Minibinder design against a Campylobacter cation transporter

Target, a cation transporter from Campylobacter (possibly a single domain of it): MSAAPHIPSELVLRIASYFTPIHHVAGRLRVRVSSDIKKEADSLPLEKIDQTIKQIDGIKNVKFNKLIGSATIEYDNEIFPKKIWDDLLKGENLHEISALINNLAQKATGGAR

Starting binder: MSERERRKARSFAYGFMLGVLAETEGMDSPAFKLMLREYKRNKASPEAAALGVIKGILAAKIMEAEEEEQQ

The two are predicted to dock like this:
Amino acid sequence: MSAAPHIPSELVLRIASYFTPIHHVAGRLRVRVSSDIKKEADSLPLEKIDQTIKQIDGIKNVKFNKLIGSATIEYDNEIFPKKIWDDLLKGENLHEISALINNLAQKATGGAR
Amino acid sequence: MSERERRKARSFAYGFMLGVLAETEGMDSPAFKLMLREYKRNKASPEAAALGVIKGILAAKIMEAEEEEQQ
Repeated sequence: MSAAPHIPSELVLRIASYFTPIHHVAGRLRVRVSSDIKKEADSLPLEKIDQTIKQIDGIKNVKFNKLIGSATIEYDNEIFPKKIWDDLLKGENLHEISALINNLAQKATGGAR
Repeated sequence: MSERERRKARSFAYGFMLGVLAETEGMDSPAFKLMLREYKRNKASPEAAALGVIKGILAAKIMEAEEEEQQ
């Protein structure tokens, strides 16, 4: 029997620590990827990431620099506030985010065809 | 959580699932297309969705690697 994917809350928390905002101006956000994620991401499918992100309305471009471990996201709309992002992924909010993610996973499993 | 924070959390969650589905099912799969349609209906923060995609793809790869270790 195929089970719906379940994303452990612990994994969501672990991944949240890998990306740290470096520089944020209107329409451009640069984040630092930790050295631990670089080891795990040796086979990171950058082309797939780029193709998937480009389907999101409002994103102009994503560039990765594996040498310095950074990703730059260009977008049309508002400044991406570091504080709001940090608050969103802290503590009590991460459990709500994990619940949202797993609710969506159930919809994806049940909604095909 | 404020309404603005909820919209960003939803955008991130949609992006996260898009990333997981892109890795596990492919971008042509019915599940991916459904999720993208739902995101577009509810979008509010494209930068949050983009970060979600990156983290979702990473999560899928980590789960795959950890499953292989347990085998």

All structures and outcomes here are computed, so each verdict reflects a predicted interface and not a measurement.

A31T with P46R is predicted to be unfavorable for binding relative to the reference, the best design so far, which here is the starting binder. T31 in binder helix 2 keeps the contact with target A108. At the start of helix 3, R46 lies along target I56, D57 and G58, whereas proline rests on G58 and I59. Losing a residue well suited to starting a helix may contribute, and neither substitution is kept.

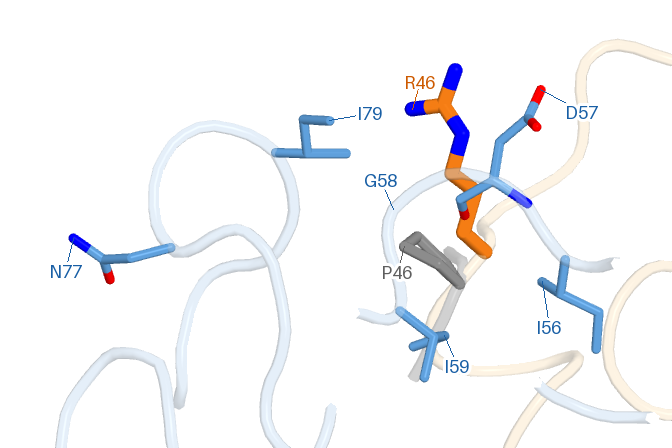
P46R near target I56, D57, G58 and I59, with the old side chain gray, the new one orange and target residues blue. Throughout, dashed lines are the polar contacts of just the one model drawn; only those that persist from model to model count as bonds in the text.

L51W with K55L, set against the reference, is predicted to bind far more strongly. Both sit in binder helix 3. L51 touches only target W85, while tryptophan also reaches F19, L29, V31, I73 and F80. K55 hydrogen bonds to the backbone of target I15 and A16 but places a charge among nonpolar side chains. Leucine gives up those bonds and packs against I15, A16, F19 and W85. A better match to this hydrophobic surface plausibly explains the gain, and the pair enters the reference.

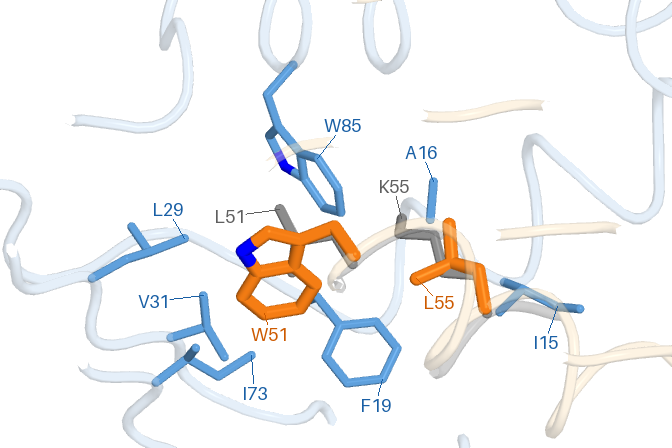
L51W and K55L among target I15, A16, F19, L29, V31, I73 and W85.

With M1R, V20I and F32L, predicted affinity sinks below the reference. R1 forms a hydrogen bond with target N93 and a salt bridge with E96, but approaches the like charge of K83, and binder R6 loses its own bridge to E96. I20 gains a contact with target I7. In helix 2, L32 no longer holds target T52 and Q55 as phenylalanine does. The losses may outweigh the additions, and the set is dropped.

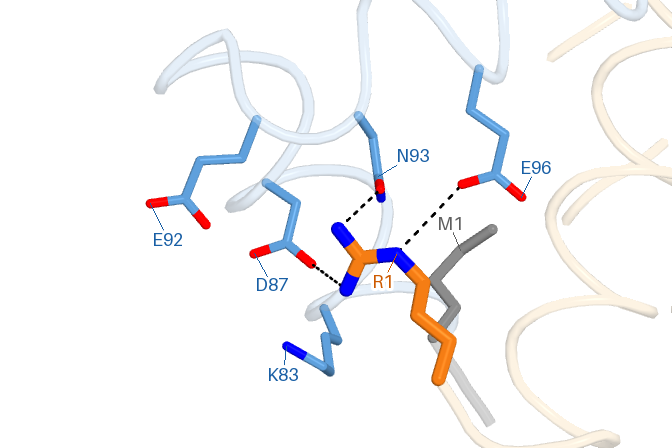
M1R near target K83, N93 and E96.

M17Q with E47Q is predicted to be neutral for binding. In binder helix 1, Q17 retains target I101 and A105 and hydrogen bonds to the I101 backbone, but lets go of L104. At the start of helix 3, Q47 stays against target Y75 and F80 and removes a negative charge next to E78. That relief brings no net gain in this pairing, so the reference stands.

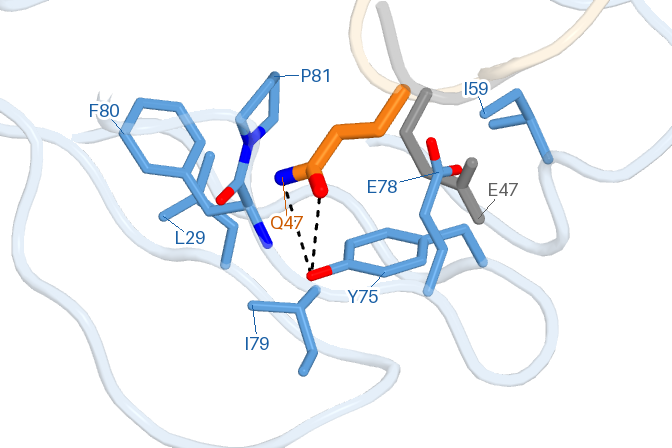
E47Q beside target Y75, E78, F80 and P81.

L18I comes out equivalent to the reference in predicted binding. Either side chain at this helix 1 position only grazes target T52, so moving the branch point probably matters little. The substitution is not adopted here.

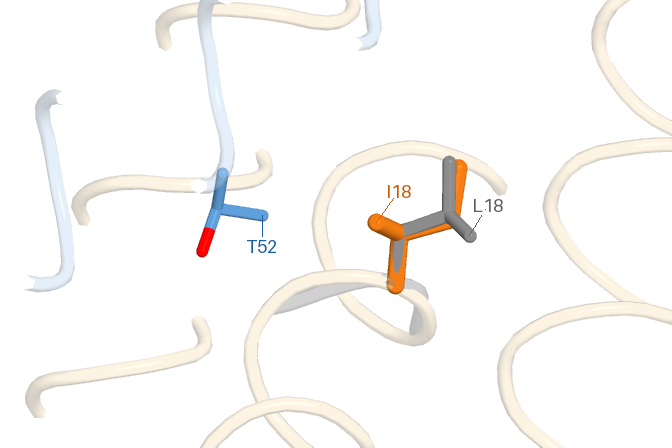
L18I next to target T52.

The variant carrying A9L, F16W, L18I and W51L rises above the reference in predicted affinity. In helix 1, L9 reaches target I84, N93 and I97, where alanine makes little contact, and W16 adds target I15 to the I7, V12 and I101 that phenylalanine covers. L51 keeps target V31, F80 and W85 but gives up F19, L29 and I73. Since L18I is neutral alone, fuller packing at 9 and 16 is a reasonable explanation, though neither is isolated. All four are carried forward. Tryptophan at 51 is thus dispensable in this setting, which hints that K55L mattered in the earlier pair.

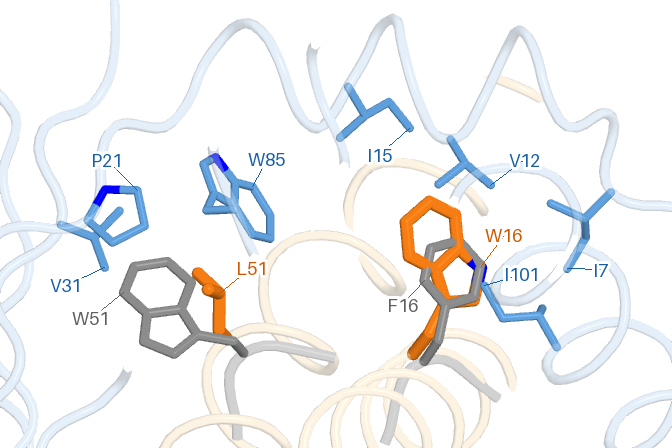
W51L and F16W with target I7, V12, I15, V31, W85 and I101.

A22L, L36Y, A44P and I54F together are predicted to be strongly unfavorable for binding. The complex cannot be modelled with confidence, so new contacts are unknown. In the reference, binder A22 rests on target T52, L36 on Q55, and I54 among F19, I49 and I53, while A44 sits in a loop without a stable target contact. Larger side chains may crowd these sites, or proline may distort the loop. None is retained.

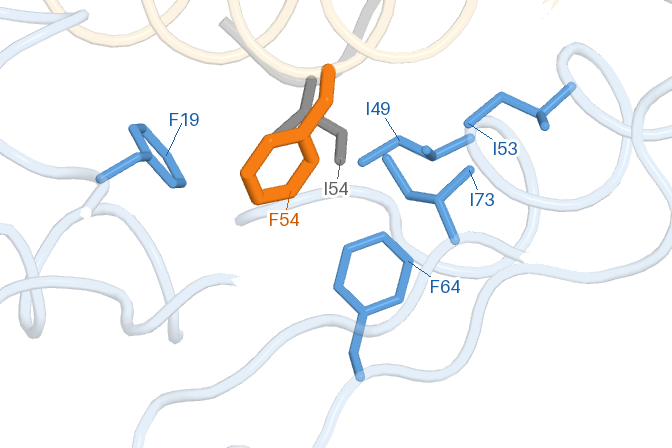
I54F among target F19, I49, I53, F64 and I73.

V53A with K61L matches the reference in predicted binding. In helix 3, alanine leaves only faint contact with target T52 and I53, though binder I57 picks up T52 and may compensate. L61 lies against target P45 just as lysine does. The reference is unchanged.

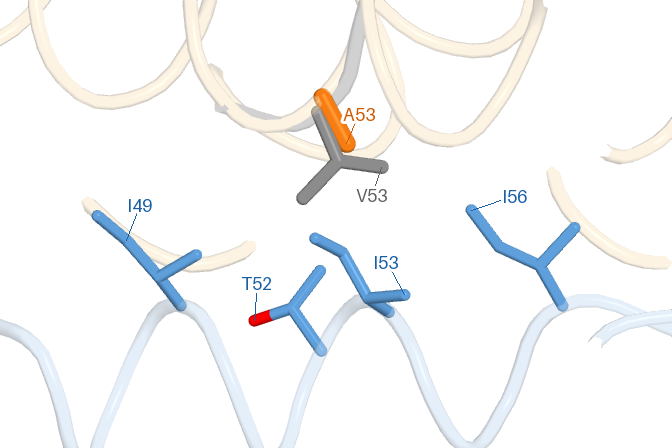
V53A facing target I49, T52, I53 and I56.

Y14E with L21I takes the modelled affinity below the reference. E14 in helix 1 still meets target L104, but offers a carboxylate where an aromatic ring covered that nonpolar side chain. I21 largely withdraws from target A108. Poorer hydrophobic cover of this target helix is a likely cause, and both are discarded.

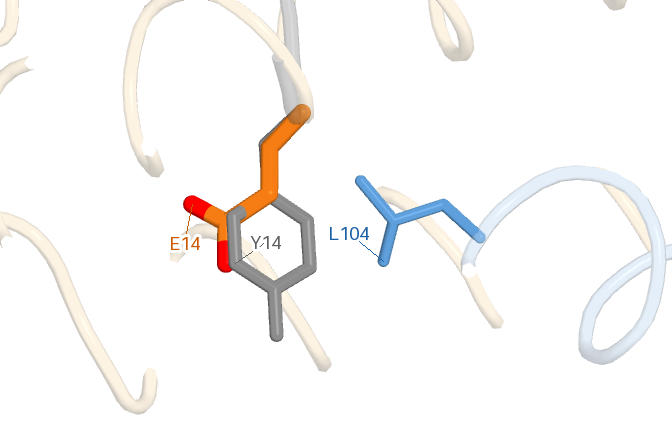
Y14E against target L104.

R6L is expected to be neutral for binding. Binder R6 in helix 1 forms a salt bridge with target E96, which leucine hardly reaches. The bridge appears to contribute little, as is common for ion pairs exposed to water. The reference keeps arginine.

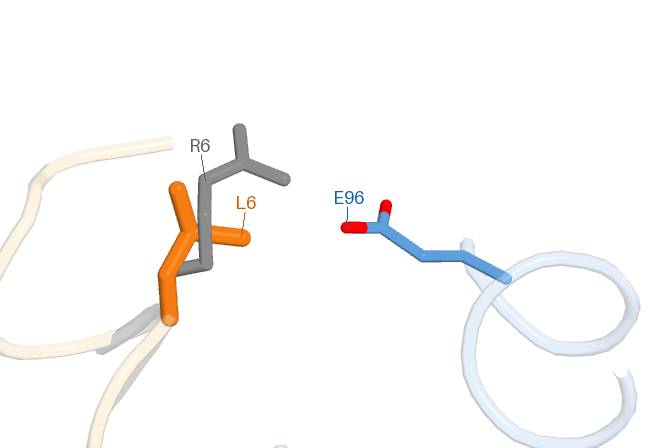
R6L beside target E96.

E47D, compared with the reference, gives stronger predicted binding. The shorter side chain loses target L29, stays against Y75 and F80, and hydrogen bonds to the F80 backbone. Nearby, binder S45 gains a hydrogen bond to target E78. The improvement comes despite D47 lying close to the like charge of E78, which suggests that length and hydrogen bond geometry count for more than charge at this loop. D47 joins the reference.

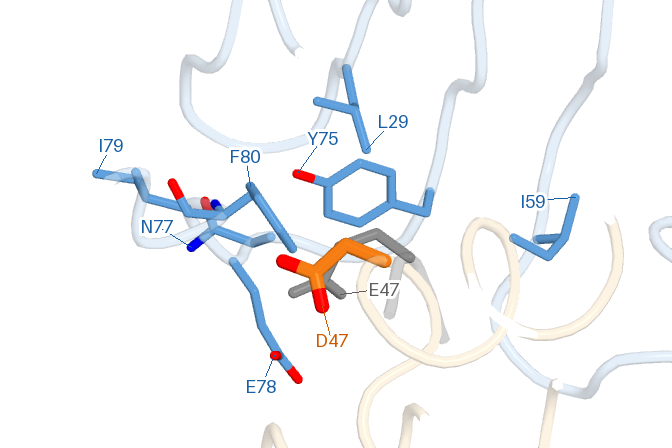
E47D near target L29, Y75, E78 and F80.

With Y39N, D47S and A59N, predicted affinity climbs above the reference. S47 keeps target Y75 and F80 and, though it loses the F80 backbone bond, hydrogen bonds to E78 in place of facing it with a negative charge. Further along helix 3, N59 makes firmer contact with target I15 than alanine does. In helix 2, N39 gives up tyrosine's hold on target I56 and D57. The better polar match at 47 is an appealing explanation, but the three change together, and all are carried forward.

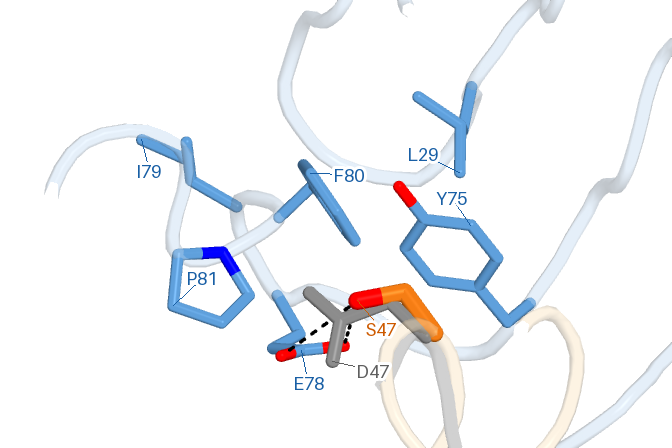
D47S near target Y75, E78, F80 and P81.

K40R, S47D, L55D and I62L as a set are predicted to be very unfavorable for binding, and no reliable complex emerges. In the reference, binder K40 touches target D57 and I62 touches I15 and E40, and both replacements are conservative. Aspartate at 47 has already been accommodated. Suspicion therefore falls on L55D, which would bury a charge against target I15, A16, F19 and W85, although it is not tested alone. The set is dropped.

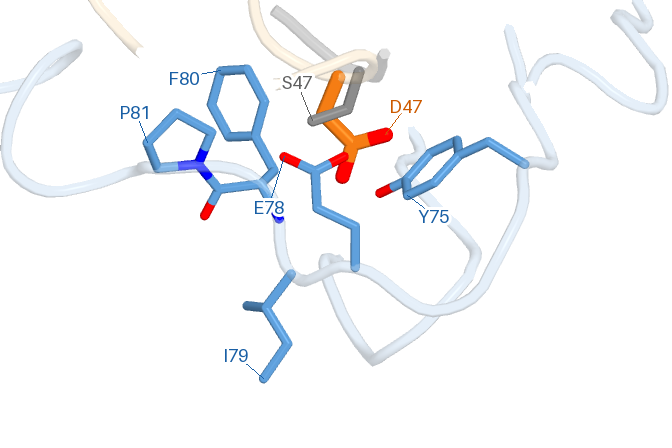
S47D near target Y75, E78 and F80, with the variant laid onto the earlier design's pose.

A22S, M27N and K43L together are on a par with the reference in predicted binding. S22 and the loop residue N27 both hydrogen bond to target T52, replacing packing on T52 and Q51 respectively. L43, in the binder's next loop, gains contacts with target I56 and D57. The new hydrogen bonds may only repay the cost of displacing water, and the reference stands.

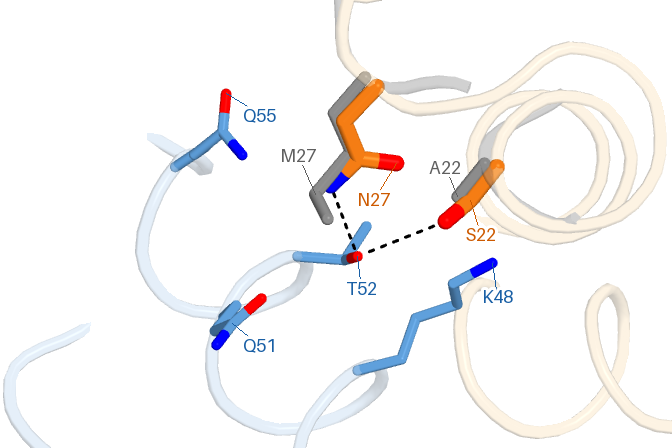
M27N and A22S near target K48, Q51, T52 and Q55.

The L21I, M27E and L55M variant stays level with the reference in predicted affinity. M55 covers the same target residues as leucine (I15, A16, F19 and W85), consistent with a site that wants a nonpolar side chain. E27 hydrogen bonds to target Q51, T52 and Q55, while I21 again loosens from A108. Unless these effects offset one another, L21I is tolerated, pointing to Y14E as the more likely source of the earlier loss. None is adopted.

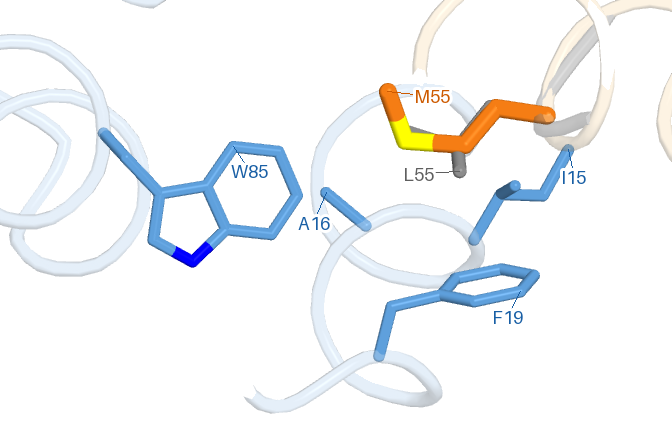
L55M against target I15, A16, F19 and W85.

M27L is predicted to be neutral for binding. Leucine lies against target Q51 as methionine does. With asparagine and glutamate also appearing in neutral variants, this binder loop position seems permissive. The reference retains M27.

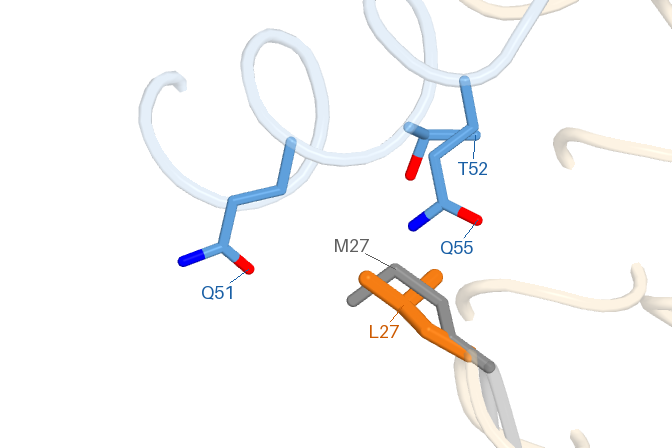
M27L near target Q51, T52 and Q55.

E38K with M63L is predicted to bind far more weakly than the reference. In helix 2, E38 only brushes target K107, and K38 has no lasting contact. In helix 3, M63 has no stable target partner, and L63 just grazes A4. The binder nonetheless shifts, and its helix 1 loses contacts with target P81, I84 and E96. Repulsion between binder K38 and target K107 is possible, but the local contacts do not explain so large a drop. Neither is kept.

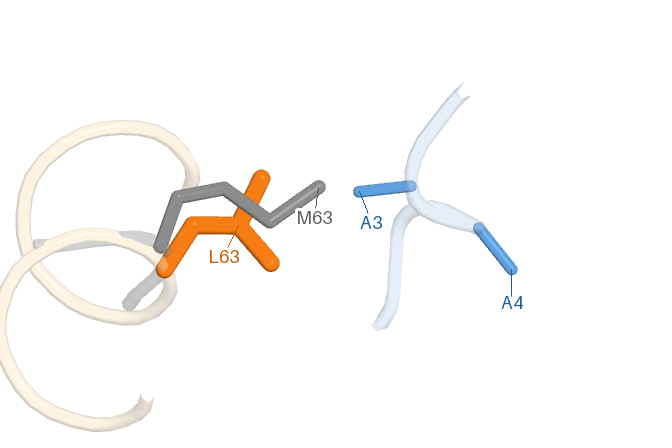
M63L near target A3 and A4, with the old binder laid onto the new pose.

With M35Q, N39Y, K40L and S45A, predicted affinity falls far below the reference, and the binder's placement becomes uncertain. In the reference, binder M35 covers target L104 and A108, N39 is marginally in touch with I56, K40 lies against D57, and S45 hydrogen bonds to E78. Tyrosine at 39 is present in earlier references, so it is an unlikely sole cause. A polar group at 35, the lost charge at 40 or the missing hydroxyl at 45 could each contribute. The set is discarded.

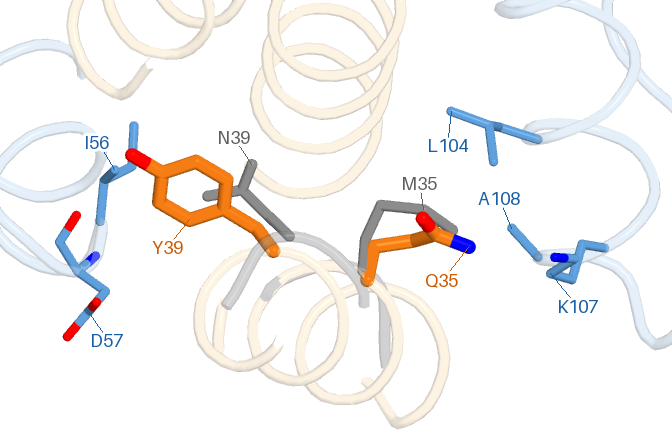
M35Q and N39Y near target I56, D57, L104 and A108, with the variant laid onto the earlier design's pose.

S47E with N59A is predicted to be unfavorable for binding. Both restore starting residues. E47 still touches target Y75 and F80, but the hydrogen bonds to E78 from binder positions 47 and 45 disappear. A59 retreats to slight contact with target L11 and I15. This agrees with a preference for a short polar residue at 47, though N59A may share the cost. The reference keeps S47 and N59.

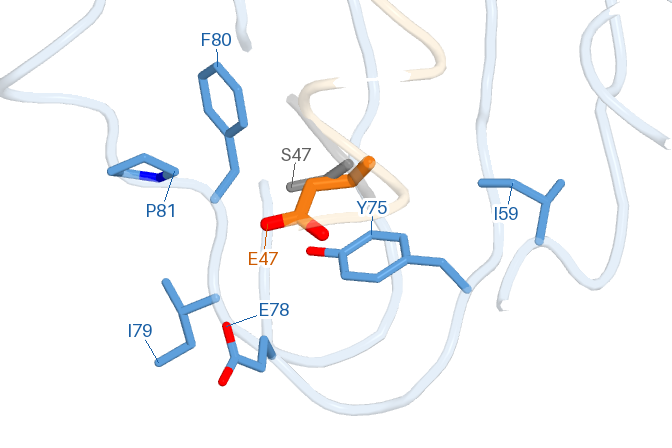
S47E near target Y75, E78, F80 and P81.

The best design overall is the variant that introduces Y39N, D47S and A59N. It differs from the start by A9L, F16W, L18I, Y39N, E47S, K55L and A59N, has a confidently modelled interface, and is predicted to bind far more strongly.

Final binder: MSERERRKLRSFAYGWMIGVLAETEGMDSPAFKLMLRENKRNKASPSAAALGVILGILNAKIMEAEEEEQQ

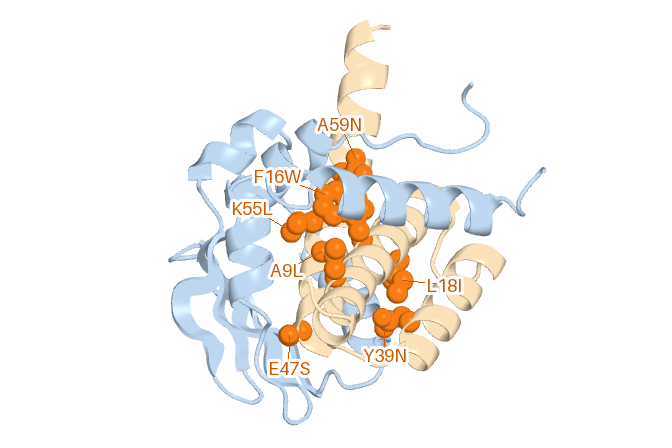
The final complex, with the target pale blue, the binder pale orange and side chains that differ from the start shown as orange spheres.

The predictions favor a largely hydrophobic interface carried by binder helices 1 and 3. Position 55 suits leucine or methionine against target I15, A16, F19 and W85, supported by L51, I54 and L58. In helix 1, the favored designs have leucine at 9 near target I97, tryptophan at 16 against V12, I15 and I101, and tyrosine at 14 over L104. In helix 2, F32 and M35 are worth preserving, although both are replaced only in combinations.

The clearest polar preference is at the target's E78 to F80 loop, where the models favor a short hydrogen-bonding side chain at binder position 47, with S45 alongside. Positions 6, 18 and 27 tolerate the replacements tried. The predictions argue against glutamate at 47 and, less directly, against charge at 14 or 55, added bulk at 22, 36 and 54 together, and pairing E38K with M63L.